# Side chains at the interface of a minibinder for Fas apoptotic inhibitory molecule 1

The target is Fas apoptotic inhibitory molecule 1: MSDLVATWEIALSDGVHIVEFEHGTTTGKRIIRIDGKEIYRQDWMFKLVGKEHFQVGKAKCVITIEAVSGFSYEYTLDVNGKPLKKFIENQSKVMKAWVHVIGGNDMRIVLEKDTLDVWVNGSRVKTTGEFVDDGTETHFEIGSHSAYIKAVTTGKRRTGILHQLFVDGVEIPEAKE

The starting design is a 66-residue minibinder: PPVQEFLRQQRDLFTERQWKRVEAAADIIEQGDDPENLGDRILEIFLKKLPRDQAEELERRWRAAQ

Predicted structure:
């Protein structure tokens, strides 16, 4: 029987990572798994509460164990110094992701908005920039498929930039992450 | 000056069709979360895609504005 007490998702450009945390409420056992791989184990801890620091890719993570009442505990995850909810909100400002089946394969495509870097299934790909009358296009390949992400302003209203992914001429709807 | 401001000052360098694209690019830079970084990337694209003499003049004007 595992003492699994928390599971969190962290979406980064290189992938969606799963963090699993085990806590023994009598032994103080702590186990951290990232994408199913154990990266930290302590089978016994005198203190039943506290913090554990680790990394997911370049993201600096902290799990906090706090007592709530009696032998009940609360488990929270901070990413780069911010609560997970706040980190997720910030990520939506700096990247956009698409998930789609392309050529029979599940593909995750990520645009980093500030650099125009593109990631396909966790690997940064070569891109070529183009200008068009209503914006810019970032062109790349997904295997044998031609793709581009179009950045378009909403005219003079300054309501933000629309990013649209096209693969072999077909627009791919945005995925929620 | 920021890249988007610099680009908007270069009307005389571009044809009417090119200018439409320059204005769209400047708007995109201005609306980015990091206009300095995005501006640098977009300016690099202009310098690579414009005809050589236009690209050389744009680059010369950019260096002079630094």
């Amino acid at each position: 029987m595992s003492d699994l007490v928390a599971t969190w998702e962290i979406a980064l450009s290189d992938g969606v990572h799963i963090v699993e945390f085990e806590h023994g409420t009598t032994t103080g056992k702590r186990i951290i798994r990232i994408d199913g791989k154990e990266i930290y184990r302590q089978d016994w801890m005198f203190k039943l509460v506290g913090k554990e620091h680790f990394q997911v890719g370049k993201a600096k993570c902290v799990i906090t164990i706090e007592a709530v009442s009696g032998f009940s505990y609360e488990y929270t995850l901070d990413v780069n110094g911010k609560p997970l909810k706040k980190f997720i909100e910030n990520q939506s400002k700096v990247m956009k992701a698409w998930v789609h089946v392309i050529g029979g394969n599940d593909m995750r495509i990520v645009l980093e908005k500030d650099t125009l870097d593109v990631w396909v299934n966790g690997s940064r790909v070569k891109t070529t920039g183009e200008f068009v009358d209503d914006g810019t296009e970032t062109h790349f390949e997904i295997g044998s498929h031609s793709a581009y992400i179009k950045a378009v302003t909403t005219g003079k209203r300054r309501t933000g930039i629309l990013h649209q992914l096209f693969v072999d001429g077909v627009e791919i709807p945005e995925a929620k992450e | 000056p920021p890249v988007q401001e610099f680009l908007r000052q270069q009307r005389d360098l571009f044809t009417e069709r090119q200018w439409k694209r320059v204005e769209a690019a400047a708007d995109i830079i201005e609306q980015g979360d990091d206009p300095e970084n995005l501006g640098d990337r977009i300016l690099e694209i202009f310098l690579k895609k414009l005809p050589r003499d236009q690209a050389e003049e744009l680059e010369r004007r950019w260096r002079a504005a630094q």

The binder's second and third helices lie against target strands and loops. The site offers the hydrophobic side chains of Leu116, Phe131 and Ile161, along with the acidic Asp114, Asp117, Glu130, Asp133 and Asp134. All structures and binding outcomes here are computed rather than measured.

Each candidate is made from, and compared with, the best design so far, called the incumbent.

## 1. R41L

Does R41L make the binder stick better to the target?

No, predicted binding is far worse. In helix 3, binder Arg41 hydrogen-bonds to the backbone of target Thr115, rests against Thr115 and Leu116, and forms a salt bridge with Asp117. The leucine candidate cannot be placed reliably, which suggests that this position needs a long, polar or positive side chain.

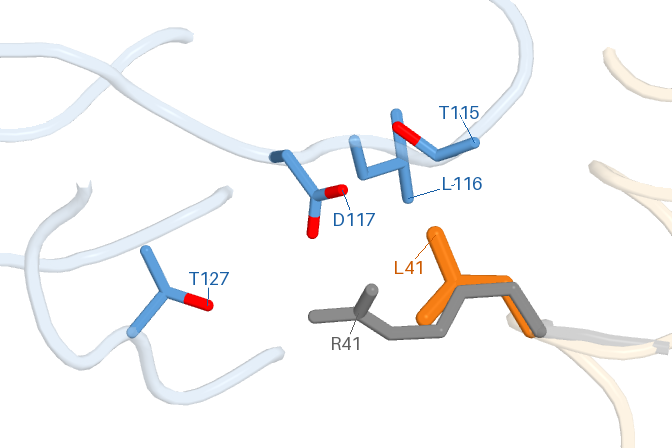
R41L is overlaid on the incumbent's pose, with the old side chain gray, the new one orange, and target Thr115, Leu116, Asp117 and Thr127 blue. Only one of the repeated predictions is pictured each time, with dashes for its possible hydrogen bonds; a bond that most other predictions lack is treated as absent in the text.

## 2. R8L/D27A/I42P

Is R8L/D27A/I42P predicted to improve on the incumbent?

No, it is a large step backward. Binder Arg8 has no lasting target contact and Asp27 only grazes target Thr153, whereas Ile42 sits against target Phe131. The candidate has no dependable binding arrangement. Proline may disrupt helix 3, but its effect cannot be separated from the other mutations.

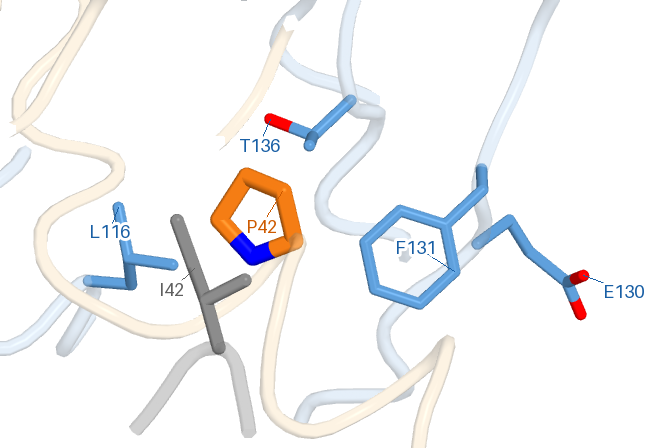
I42P is overlaid on the incumbent's pose beside target Leu116, Glu130, Phe131 and Thr136.

## 3. E30L

What happens to binding with E30L?

It likely falls sharply. Binder Glu30, in helix 2, makes no consistent contact with the target, yet the modelled complex becomes uncertain with leucine there. The contacts do not explain this result.

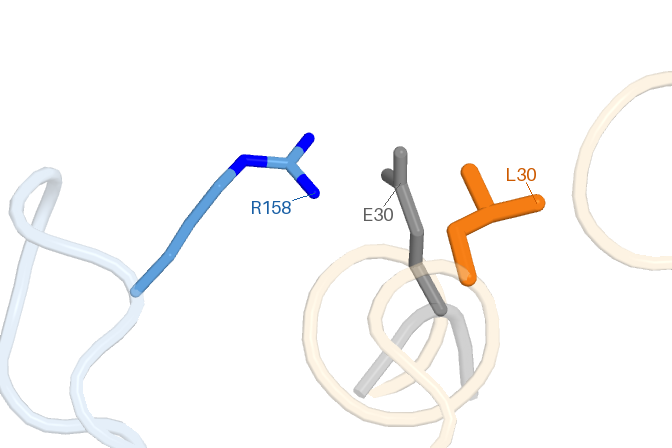
E30L is overlaid on the incumbent's pose with target Arg158.

## 4. G32I

If G32I is the only difference from the incumbent, does binding remain the same?

No, it is predicted to decrease. Binder Gly32 lies in the loop between helices 2 and 3 and just brushes target Ile161. The candidate's placement is unclear. A bulky, branched residue may not fit the space or the backbone turn that glycine allows.

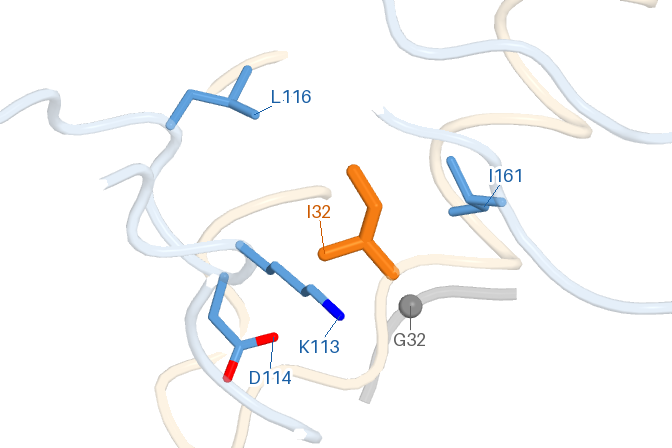
G32I is overlaid on the incumbent's pose near target Lys113, Asp114, Leu116 and Ile161.

## 5. K49Q

What does K49Q do to target engagement?

Engagement is probably much weaker. Binder Lys49, in helix 3, forms a salt bridge with target Glu130. Glutamine is polar but uncharged, and the candidate finds no convincing position on the target. Losing the charge pair is a plausible cause.

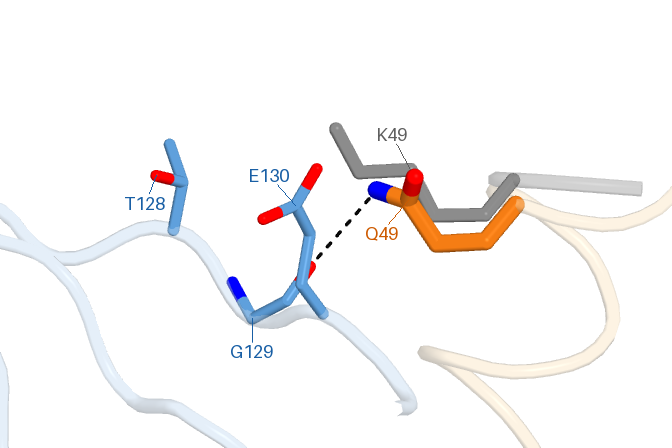
K49Q is shown with target Thr128, Gly129 and Glu130.

## 6. K20E

Does K20E help the binder hold the target?

No, predicted binding is worse. Binder Lys20, in helix 2, lies against target Asp133, and with glutamate the docking becomes uncertain. Placing an acid beside another acid may be a cost that this particular interface absorbs poorly.

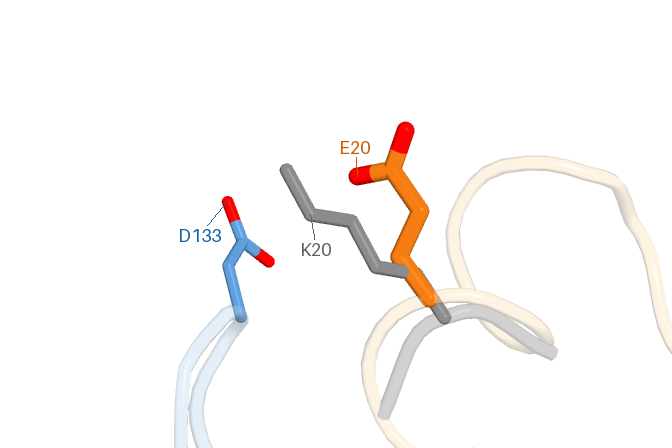
K20E is shown with target Asp133.

## 7. D34K

Is D34K expected to be an improvement?

No, it is roughly equal. Binder Asp34, in the loop, touches the like-charged target Asp114 and makes a backbone hydrogen bond to it. Lysine keeps the contact and removes the charge conflict, but the hydrogen bond goes, as does the salt bridge from binder Arg17 to target Asp133. These changes may cancel, and the mutation is not kept.

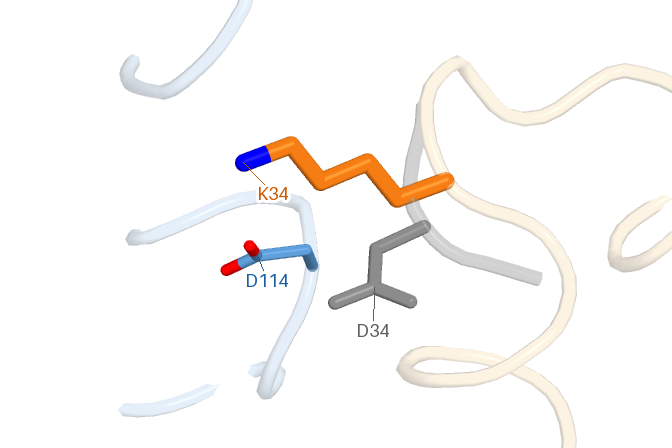
D34K is shown with target Asp114.

## 8. R41K

How does binding respond to R41K?

It likely stays put. Binder Lys41 still touches target Thr115 but lacks arginine's hydrogen bond, its Leu116 contact and its Asp117 salt bridge. Binder Lys20 also leaves target Asp133. Since lysine is tolerated and leucine is not, positive charge or polarity seems to matter more than those specific interactions. The starting design remains the incumbent.

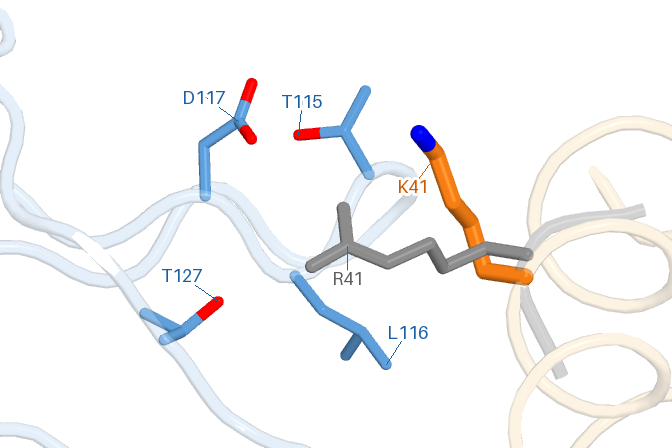
R41K is shown with target Thr115, Leu116, Asp117 and Thr127.

## 9. I28S

With I28S as the sole mutation, does binding remain the same?

No, it is predicted to drop greatly. From helix 2, binder Ile28 nestles among target Gly135, Ala151, Thr153 and Ile161. The serine candidate yields no trustworthy complex, probably because a small polar side chain cannot fill this largely nonpolar patch.

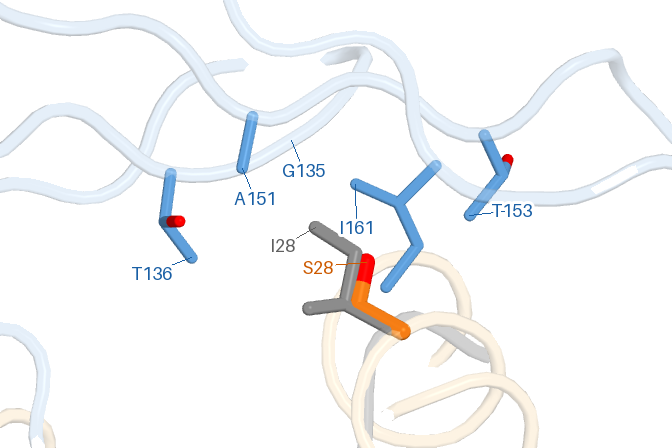
I28S is overlaid on the incumbent's pose among target Gly135, Thr136, Ala151, Thr153 and Ile161.

## 10. R21Q/L38F/K49R

What is the consequence of R21Q/L38F/K49R for engagement?

It is probably far weaker. Binder Arg21, in helix 2, lies along target Phe131 and Val132, hydrogen-bonds to the Phe131 backbone and pairs with Asp133. Binder Leu38, in helix 3, meets target Leu116 and shares a backbone hydrogen bond with Asp114, while binder Lys49 pairs with target Glu130.

The candidate's binding mode is unresolved. Glutamine removes a charge, phenylalanine adds bulk and arginine reshapes a charged group, but none can be blamed individually.

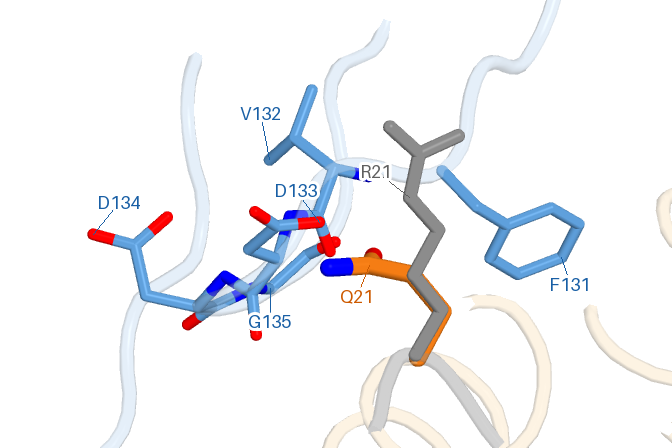
R21Q is overlaid on the incumbent's pose beside target Phe131, Val132, Asp133, Asp134 and Gly135.

## 11. D33E/I45M/F46I

Does D33E/I45M/F46I make the binder stick better?

Yes, predicted binding improves greatly. In the binder's loop, Asp33 only skims target Lys93, Val94 and Asp114, whereas the longer Glu33 settles against Lys93. In helix 3, Met45 keeps isoleucine's contacts with target Gly129 and Phe131 and also reaches Leu116. Binder Ile46 touches Phe131 as phenylalanine does, and binder Lys49 now meets that residue too.

A closer fit around Phe131 and Leu116 may contribute, although no mutation is tested alone. All three are carried forward in the new incumbent.

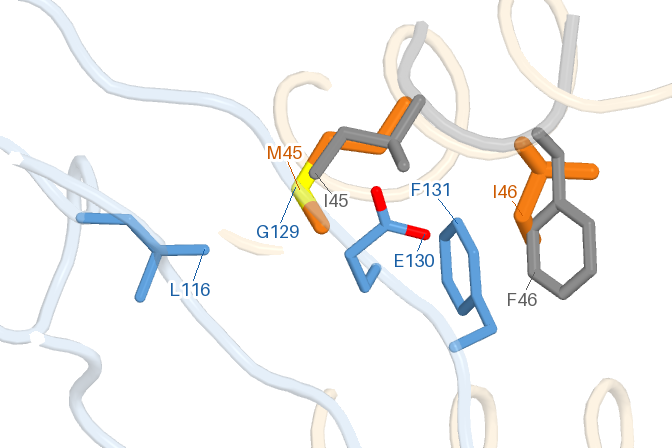
I45M/F46I is shown with target Leu116, Gly129, Glu130 and Phe131.

## 12. I46L

Is I46L predicted to improve on this incumbent?

Yes, it is an improvement. Both side chains at binder position 46 contact target Phe131, so the contacts alone do not explain the gain. Leucine branches farther from the backbone and generally suits helices better, and it may also meet the ring more comfortably. This candidate becomes the incumbent.

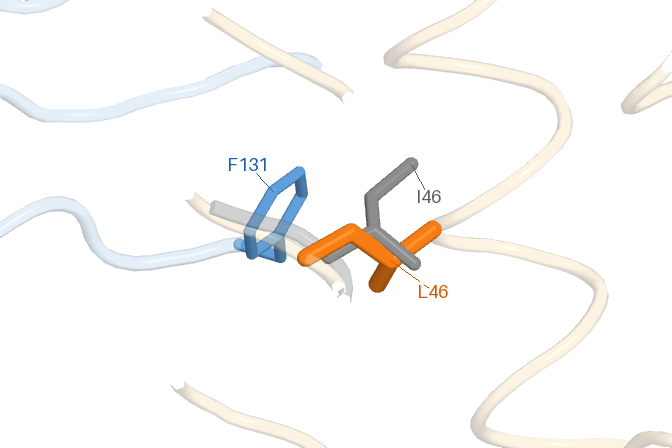
I46L is shown with target Phe131.

## 13. M45D

What happens to binding with M45D?

It likely goes down steeply. Binder Met45 covers target Leu116, Gly129 and Phe131. With aspartate, the binder is modelled in a different pose, where Asp45 hydrogen-bonds to the backbone of the target's Phe46. The cost of burying a charge on the original hydrophobic surface is a likely reason.

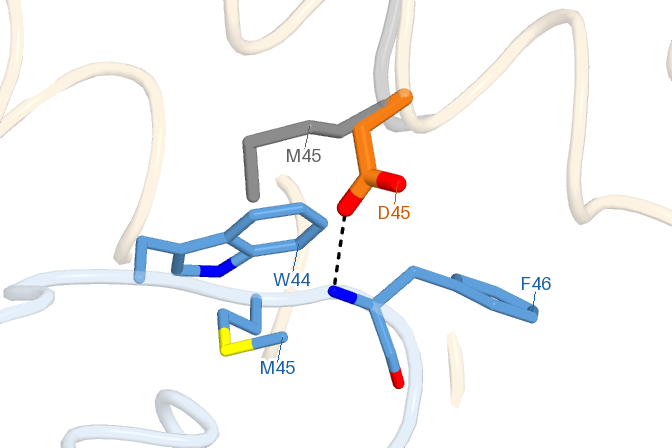
M45D is shown with the incumbent overlaid on the candidate's pose, beside the target's Trp44, Met45 and Phe46.

## 14. K20I/R21D/L46V

If K20I/R21D/L46V is all that changes, does binding remain the same?

No, a large decrease is predicted. Binder Ile20 loses lysine's contact with target Asp133. Binder Asp21 still touches target Phe131, but gives up arginine's hydrogen bond and Val132 contact, and puts a like charge beside Asp133 in place of the salt bridge. Binder Val46 stays on Phe131, while Ile42 loses it.

Elsewhere, binder Ile28 trades target Val152 for Gly135, binder Glu33 gains contact with target Val94 and a backbone hydrogen bond to Asp114, and binder Asp34 escapes its charge conflict with Asp114. The charge reversal at position 21 is a reasonable suspect, but this candidate does not isolate it.

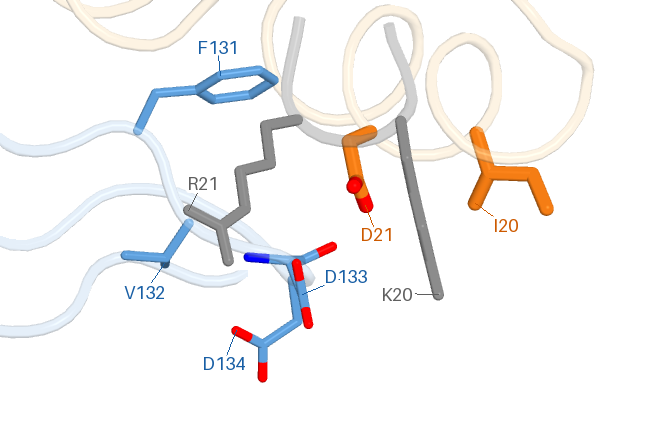
K20I/R21D is shown with target Phe131, Val132, Asp133 and Asp134.

## 15. K20E

What does K20E do to engagement in the present incumbent?

There is probably little change. Binder Glu20 rests against target Asp133 as lysine does, despite the like charge. The same mutation lowers predicted binding in candidate 6, so the revised interface may tolerate repulsion better. Lys20 is retained.

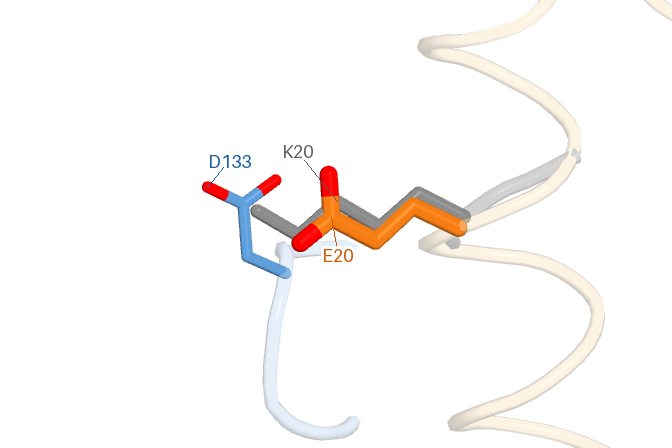
K20E is shown beside target Asp133.

## The resulting design

Candidate 12 is the best overall, with far better predicted binding than the start and a confidently modelled interface.

It carries D33E/I45M/F46L relative to the starting sequence: PPVQEFLRQQRDLFTERQWKRVEAAADIIEQGEDPENLGDRILEMLLKKLPRDQAEELERRWRAAQ

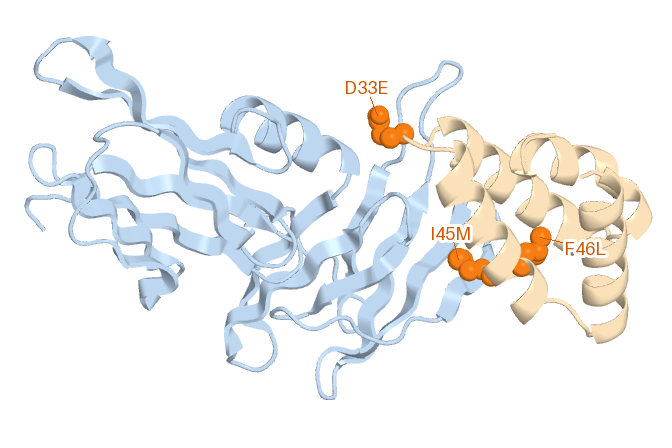
The whole final complex shows the target in pale blue and the binder in pale orange, with the side chains changed by D33E/I45M/F46L as orange spheres.

## What this target wants from a binder

The predictions favor hydrophobic cover for target Phe131 and Leu116, supplied by binder Ala25, Leu38, Ile42, Met45 and Leu46. Leucine is preferred to isoleucine at position 46. Met45 and Glu33, the latter against target Lys93, are favored as parts of a combined change. Binder position 28 appears to need a substantial nonpolar side chain for the patch around target Ala151 and Ile161.

Around this core, the predictions favor positive binder residues: Arg21 facing target Asp133, Lys49 facing Glu130, and arginine or lysine at position 41 beside Thr115. Charge matching does not always pay, since lysine at binder position 34 brings no predicted gain and the cost of glutamate at position 20 depends on the rest of the design.

They argue against an acid at binder position 45, serine at 28, leucine at 41, glutamine at 49 and isoleucine in place of the loop's Gly32. Proline in helix 3 and loss of Arg21 are suspect, though seen only alongside other mutations. Keeping binder Glu30 is also favored over leucine, so a residue without a steady target contact should not be assumed free to change.